Client: The target is an oxidoreductase from leotiomyceta, possibly a single domain of it.

Target sequence: MLKNTDAEYPPTLIFTSATAALKGSANCASFATGKFAMRALAQSLAREFGPKGIHVNHAIIDGVIDIERTAHYKFDHPEAKIKPEAIADAYWYLHTQPRTCFTNEIDMRPAVEKW

Starting minibinder: MSSISELDLVRFRLPSLDISSKLSKKKTRINILILPLPLNEDVEELSKTIKDFIEKNKEDPDIFIVVQ

A model of the two together, with the target as the first chain:
């Protein structure tokens, strides 16, 4: 990781996760257990790799992402889907953070999401 | 749902590829690692897989994205 002297920013490791890492909903025990475990792993790796200059982040993305494969999902509100560009912008922000202020976890949802 | 739900595929795996495409415009190397959920796998094994992935690619990529 530290050998990439052409890179402007240190390496970033991002776990793309979901609300299932935060709550165990009824009838979702196996899925939620796995997501909780990955959240714990992200925290552990953040503590291990942070001193080595590697930014580890757990990103909660909860909502349908607006891509061609999701065009068939219907919602009552025009802003119910997350634009992939917005997530990419957030990931870029994480990558460009200084070592003095690493963000360990973010939670991204449409403003109108009921949860 | 058996191993990977349609919702997981649509929410995480496919959008992660689209997100990485938009990040590439920033002249940043991106590597994506797809891992199974630790339902039937040792978390220590997943940790080792992630560490090995980082070590194998430490000279090239600036951003590593883990999806499931």
């Amino acid at each position: 990781m530290l050998k990439n002297t052409d890179a402007e920013y240190p390496p970033t490791l991002i776990f793309t996760s979901a609300t299932a890492a935060l709550k165990g909903s009824a009838n979702c025990a196996s899925f939620a257990t796995g997501k909780f475990a990955m959240r714990a792993l992200a925290q552990s790796l953040a503590r291990e790799f942070g001193p080595k200059g590697i930014h580890v982040n757990h990103a909660i993305i909860d909502g349908v992402i607006d891509i061609e494969r999701t065009a068939h999902y219907k919602f009552d509100h025009p802003e119910a889907k997350i634009k992939p560009e917005a997530i990419a912008d957030a990931y870029w922000y994480l990558h460009t953070q200084p070592r003095t202020c690493f963000t360990n976890e973010i939670d991204m949802r449409p403003a109108v999401e009921k949860w | 749902m058996s191993s990977i739900s349609e919702l997981d595929l649509v929410r995480f795996r496919l959008p992660s590829l689209d997100i990485s495409s938009k990040l590439s415009k920033k002249k940043t190397r991106i590597n994506i690692l797809i891992l199974p959920l630790p339902l039937n796998e040792d978390v220590e094994e997943l940790s080792k897989t992630i560490k090995d992935f980082i070590e194998k690619n430490k000279e090239d990529p600036d951003i590593f994205i883990v999806v499931q």

Consultant: All structures and outcomes here are computed predictions, not measurements.

Client: Does the variant with S47D, I50M and E59D bind more or less avidly than the starting design?

Consultant: About equally avidly, by prediction, so the start remains the incumbent, our best design so far. In the binder's second helix, Met50 keeps Ile50's contact with target Leu45 and trades Phe15 for Leu13, apparently an even hydrophobic exchange. Binder positions 47 and 59 hardly engage the target before or after.

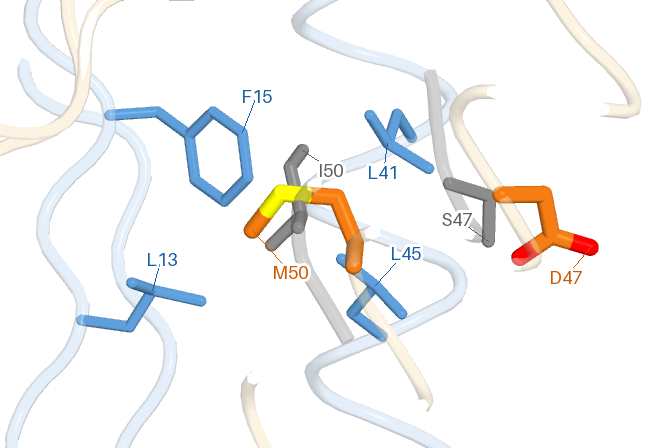
I50M and S47D near target Leu13, Phe15, Leu41 and Leu45, with old side chains gray, new ones orange and target residues blue. In every panel, a dashed line is a polar contact in that particular model; the text counts only contacts that most of the models share.

Client: If the binder carried L23Y, F64L and V66H, would binding get stronger?

Consultant: No, it is predicted to weaken, and the variant has no reliable placement. The incumbent's Leu23 lies against target Ala88, Tyr91 and Trp92, while its Phe64 and Val66 pair with a target strand and cover Leu13 and Phe15. Added polarity may suit these hydrophobic patches poorly, but no single substitution can be blamed.

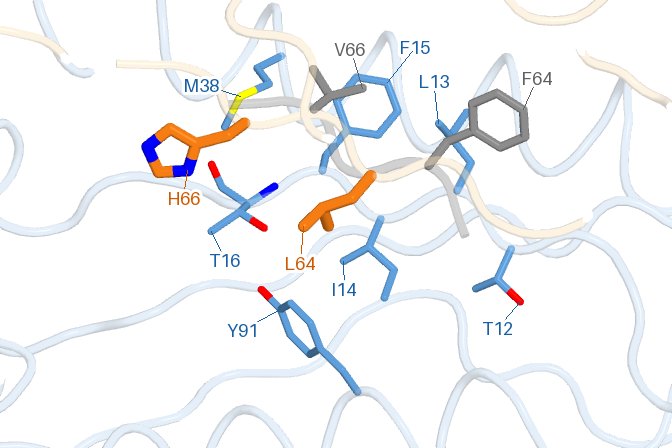
F64L and V66H beside the target strand from Thr12 to Thr16.

Client: What is your verdict on M1S, S47E and F64M: help, hindrance or neither?

Consultant: A predicted help, and all three carry forward. Binder Met64 keeps the backbone hydrogen bonds to target Thr12 and Ile14, and its flexible side chain reaches Pro11 as well as Leu13. Binder Glu47 rests on target Leu41, which serine only grazed, despite the like charge of target Glu48 nearby. Binder position 1 stays uninvolved. Either new contact could contribute.

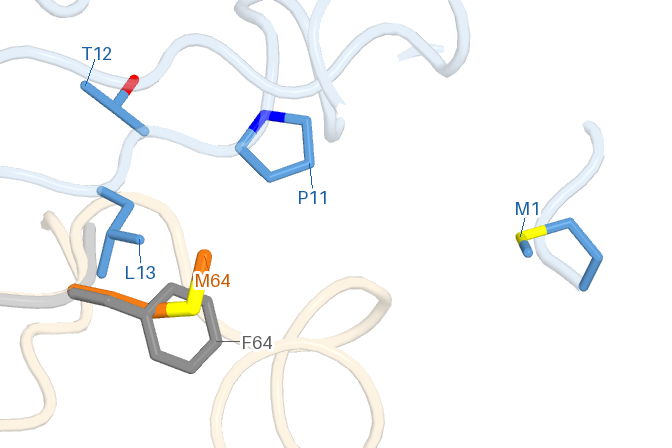
F64M with target Pro11, Thr12 and Leu13.

Client: Should T28V with I50E be considered a gain-of-binding variant?

Consultant: No, it loses a great deal of predicted binding, leaving no trustworthy pose. The incumbent's Thr28 touches target Trp92, and its Ile50 sits among target Phe15, Leu41 and Leu45. Since methionine is tolerated at position 50, burying a charge there is the likelier cause.

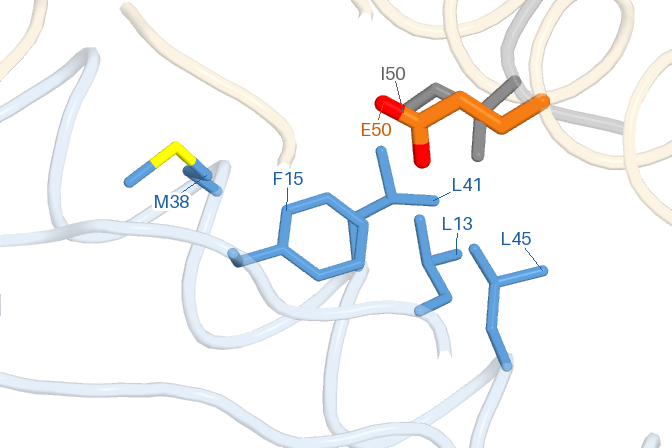
I50E among target Phe15, Leu41 and Leu45.

Client: Does the variant with P15A, K26H, K27D and K58R bind more or less avidly than the incumbent?

Consultant: More avidly in the prediction, so it takes over. Binder Ala15 retains proline's contact with target Ile65, though here not Ile67. His26 and Arg58 meet target Trp92 and Ile54 respectively, as the lysines did, and position 27 stays free. Removing proline may regularize the binder's first helix, where Leu9 now reaches target Phe31 and Arg11 hydrogen-bonds to target Tyr73, but that effect is not isolated.

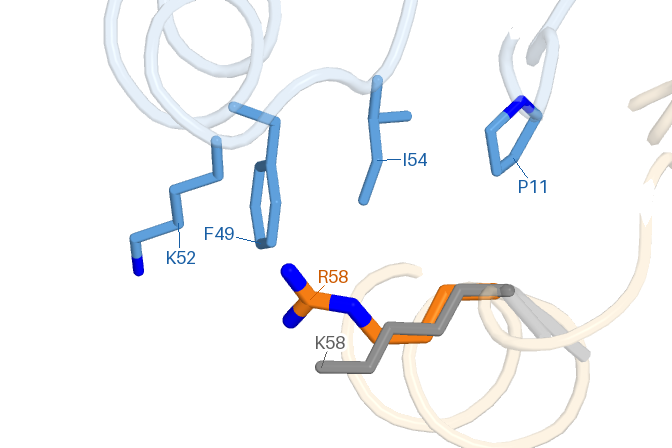
K58R near target Phe49, Lys52 and Ile54.

Client: Would F12E, L46M, R58K and M64Q strengthen binding?

Consultant: No, predicted binding weakens sharply. Binder position 12 exchanges aromatic packing against target Thr16 and Ser17 for a salt bridge to Lys35. Met46 loses target Leu41, Lys58 loses target Ile54, and Gln64 keeps the strand pairing but loses target Pro11. One new charge pair probably cannot repay so much lost packing.

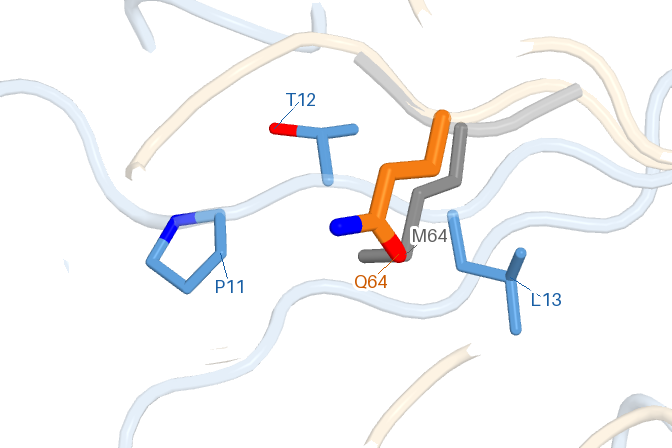
M64Q with target Pro11, Thr12 and Leu13.

Client: Are H26I, L46K, F53L and I54V a help, a hindrance or neither?

Consultant: A hindrance to predicted binding. Along the binder's second helix, Lys46 gives up target Leu41, and the smaller Leu53 and Val54 both let go of target Leu13. The binder shifts, and although its Ile26 touches target Ala88 as well as Trp92, the thinner hydrophobic face plausibly matters more.

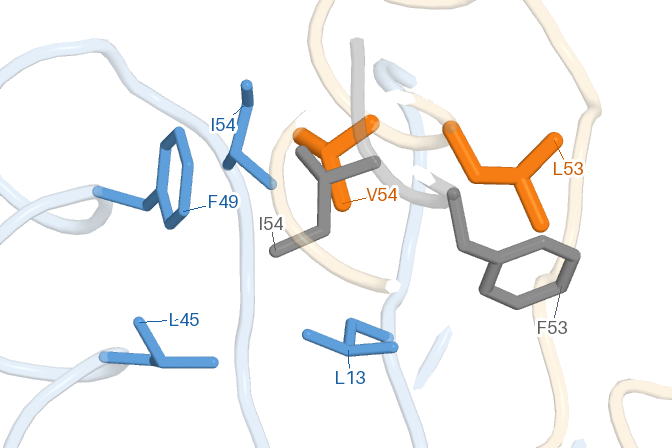
I54V and F53L near target Leu13, Leu45, Phe49 and Ile54.

Client: Does L7E with V10L count as a gain-of-binding variant?

Consultant: Yes, it gains predicted binding and becomes the incumbent. Both substitutions converge on target Arg69. Binder Glu7 forms a salt bridge where leucine had no lasting contact, and Leu10 leans on the arginine that valine scarcely reached. Arginine offers both a charged tip and a hydrocarbon stem, so either substitution or both could help.

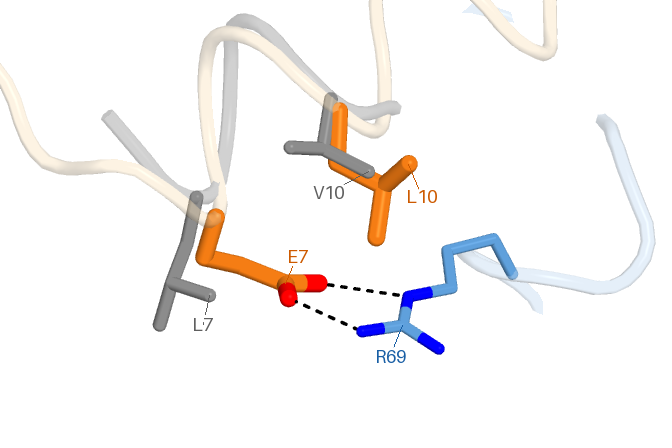
L7E and V10L with target Arg69.

Client: With F12L, K22Q and I54M, does the binder hold on more or less avidly?

Consultant: About equally, as modelled, so the incumbent stays. Binder Leu12 covers target Thr16 and Ser17 as phenylalanine did, adding Ala18. Gln22 trades target Pro84 for Ala88, and Met54 keeps target Leu13 and Phe49 while adding target Ile54. Losses elsewhere, including binder Ile50 against target Leu45, may offset the additions.

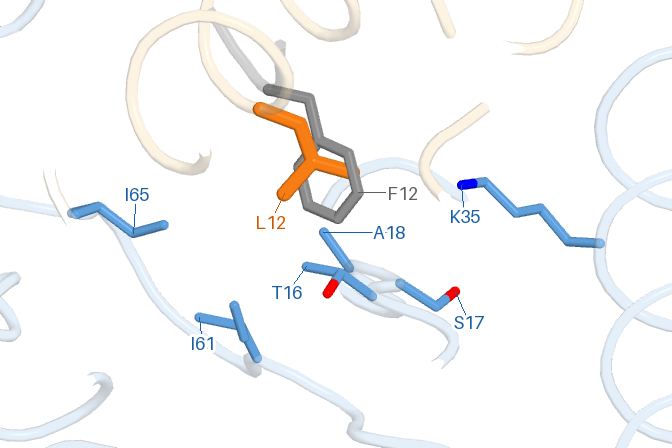
F12L near target Thr16, Ser17 and Ala18.

Client: If the binder carried L35Y and K51E, would it bind more strongly?

Consultant: No, it is expected to bind far more weakly. Binder Lys51 lies across target Leu45 and Phe49 and pairs with Glu48. Glutamate pairs with target Lys52 instead and leaves Leu45. Binder Tyr35 loses leucine's contact with target Met38, and the pose moves. The replacement salt bridge seems unable to preserve the original fit.

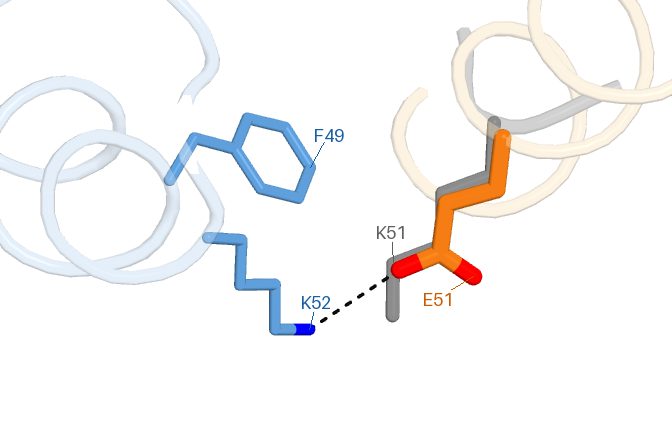
K51E with target Phe49 and Lys52, the old binder overlaid on the new pose.

Client: How do you judge L14I, K25F and V67L: help, hindrance or neither?

Consultant: A large predicted hindrance. Binder Ile14 loses leucine's contact with target Arg69, and Phe25 forfeits a salt bridge to target Asp89. In the shifted pose, binder position 67, formerly marginal, makes backbone bonds to target Ile14 and Thr16. Those are binder Val66's usual partners, suggesting that the strand slips out of register.

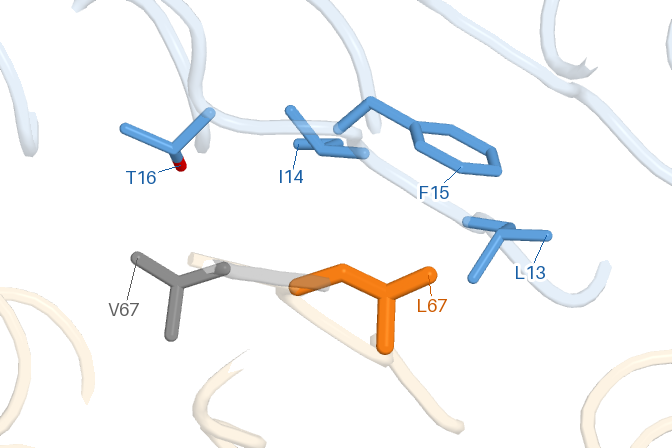
V67L beside target Leu13, Ile14, Phe15 and Thr16.

Client: Is the combination of A15L, P61N and V66M a gain for binding?

Consultant: No, it is predicted to be neutral and is not kept. Binder Leu15 leaves target Ile67 but reaches Ile61, Pro84 and Ile87. Met66 preserves the strand pairing and adds target Leu13, while Asn61 only brushes the target. Binder Phe12 meanwhile loses target Thr16 and Ser17, so the extra bulk appears just to redistribute packing.

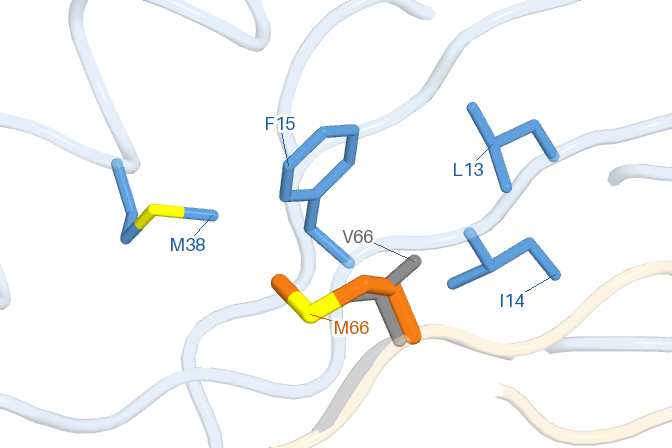
V66M near target Leu13, Ile14, Phe15 and Met38.

Client: Do F53L and I63V make binding more or less avid?

Consultant: Much less avid, by prediction. Binder Leu53 loses phenylalanine's contact with target Leu13. Val63 leaves target His95 and forms a backbone bond to Thr12 as the binder repositions, and binder Glu7 parts from target Arg69. Disturbed strand alignment could explain why such conservative substitutions cost so much.

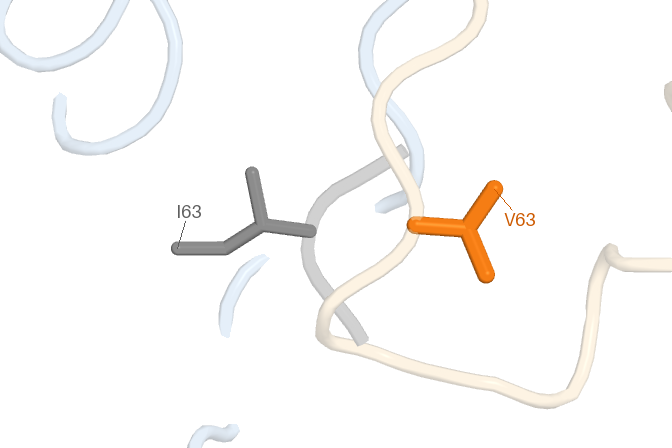
I63V, with the old binder overlaid on the new pose and no target residue near enough to draw.

Client: Would binding get stronger with I4F, D18F and K25I?

Consultant: No, computed binding falls steeply. Binder position 4 still meets target Phe31, but Phe18 retains only Ile67 of aspartate's target partners, losing Pro84. Ile25 cannot form lysine's salt bridge to target Asp89, and the pose changes. Both variants replacing binder Lys25 fare badly, which implicates it without isolating it.

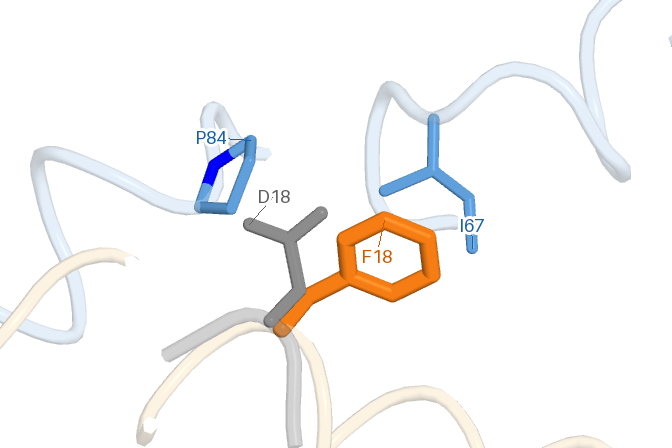
D18F with target Ile67 and Pro84.

Client: What is the verdict on A15F, I19Y and R58A?

Consultant: A major hindrance in the prediction. Binder Phe15 adds target Thr70, but Tyr19 keeps only target Ile87 and Tyr91, where isoleucine also met Pro84 and Ala88. Ala58 loses target Ile54. Two aromatic rings a helical turn apart may crowd this surface, consistent with the binder's displacement.

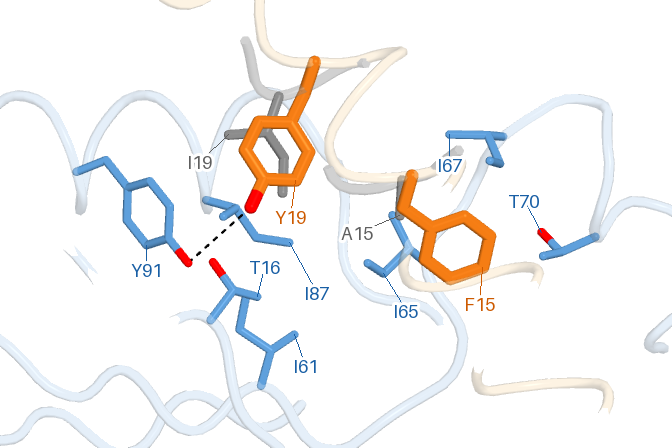
I19Y and A15F among target Ile65, Ile67, Thr70, Ile87 and Tyr91.

Client: Should L9I, L23P and L46F be considered a gain?

Consultant: No, predicted binding drops greatly, and no dependable pose emerges. The incumbent's Leu9 skims target Phe31, its Leu46 covers target Met38 and Leu41, and its Leu23 nestles against target Ala88, Tyr91 and Trp92. Proline lacks the backbone hydrogen a helix needs and may distort that last site, though the other substitutions could contribute.

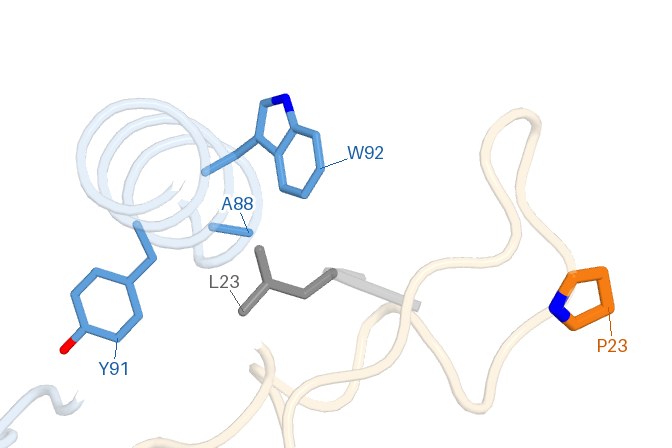
L23P near target Ala88, Tyr91 and Trp92, the variant overlaid on the earlier design's pose.

Client: Does the variant with D18E, F53L and P61A bind more or less avidly?

Consultant: More avidly, as predicted, and it becomes the incumbent. The contacts do not clearly explain why. Binder Glu18 touches target Ile67 and Pro84 just as aspartate did, Ala61 grazes target Pro11, and Leu53 loses target Leu13. Elsewhere, binder Leu37 gains target Gly34 and Lys35. Evidently F53L, present in two earlier losing variants, is tolerable in this company.

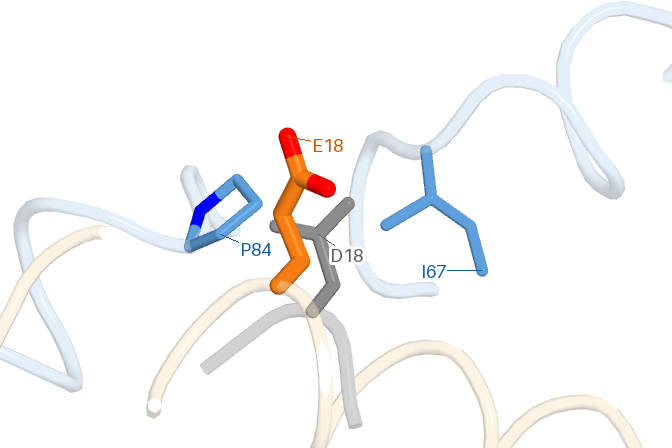
D18E with target Ile67 and Pro84.

Client: If the binder carried E18T, H26K, L37V and V67I, would binding strengthen?

Consultant: No, it is predicted to weaken. Binder Thr18 and Lys26 keep their predecessors' partners, but the shorter Val37 loses target Phe31 and Lys35, retaining only Gly34. Ile67 draws back from target Thr16, and binder Val66 loses a hydrogen bond to that threonine. Looser packing at either the loop or the strand could be responsible.

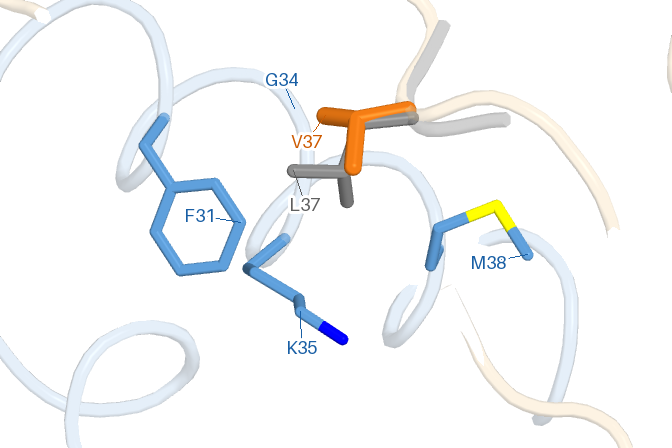
L37V near target Phe31, Gly34, Lys35 and Met38.

Client: Which design is best overall?

Consultant: The incumbent carrying M1S, L7E, V10L, P15A, D18E, K26H, K27D, S47E, F53L, K58R, P61A and F64M. Its modelled interface is confident, and its predicted binding is far better than the start's.

Final sequence: SSSISEEDLLRFRLASLEISSKLSKHDTRINILILPLPLNEDVEELEKTIKDLIEKNREDADIMIVVQ

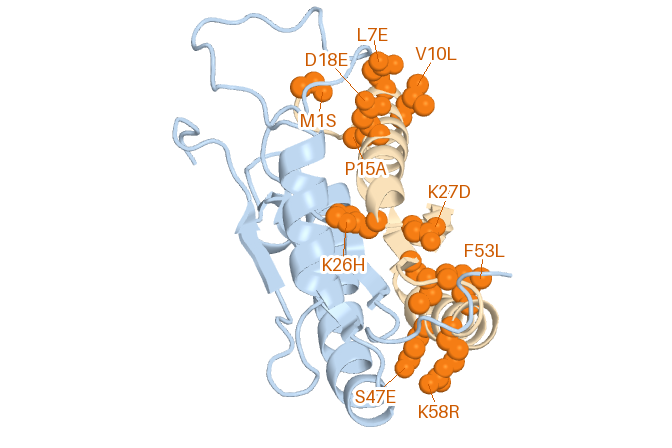
The final complex, with the target pale blue, the binder pale orange and side chains that differ from the start as orange spheres.

Client: What does this target want from a binder?

Consultant: The predictions favor a strand paired in register, with binder positions 62, 64 and 66 bonding to the backbone of target Thr12, Ile14 and Thr16. Hydrophobic side chains suit this strand: Ile63 against target His95, Met64 against Leu13, and valine or methionine at 66 against Phe15.

They also favor nonpolar packing around it. Binder Ile19 and Leu23 cover the target helix around Ala88 and Tyr91, and binder Leu37 reaches target Phe31. Binder Leu46, Ile50 and Ile54 follow the target helix from Met38 to Phe49.

Polar partners complete the favored arrangement: binder Glu7, alongside Leu10, for target Arg69, binder Arg11 for target Tyr73, and binder Lys51 for target Glu48.

Because substitutions come in groups, the cautions are inferences. The predictions favor avoiding charge at binder positions 12, 46 and 50, charge reversal at 51, proline in the first helix, aromatic bulk at 18 and 19, hydrophobic replacements for Lys25, and shorter side chains at 37 and 63.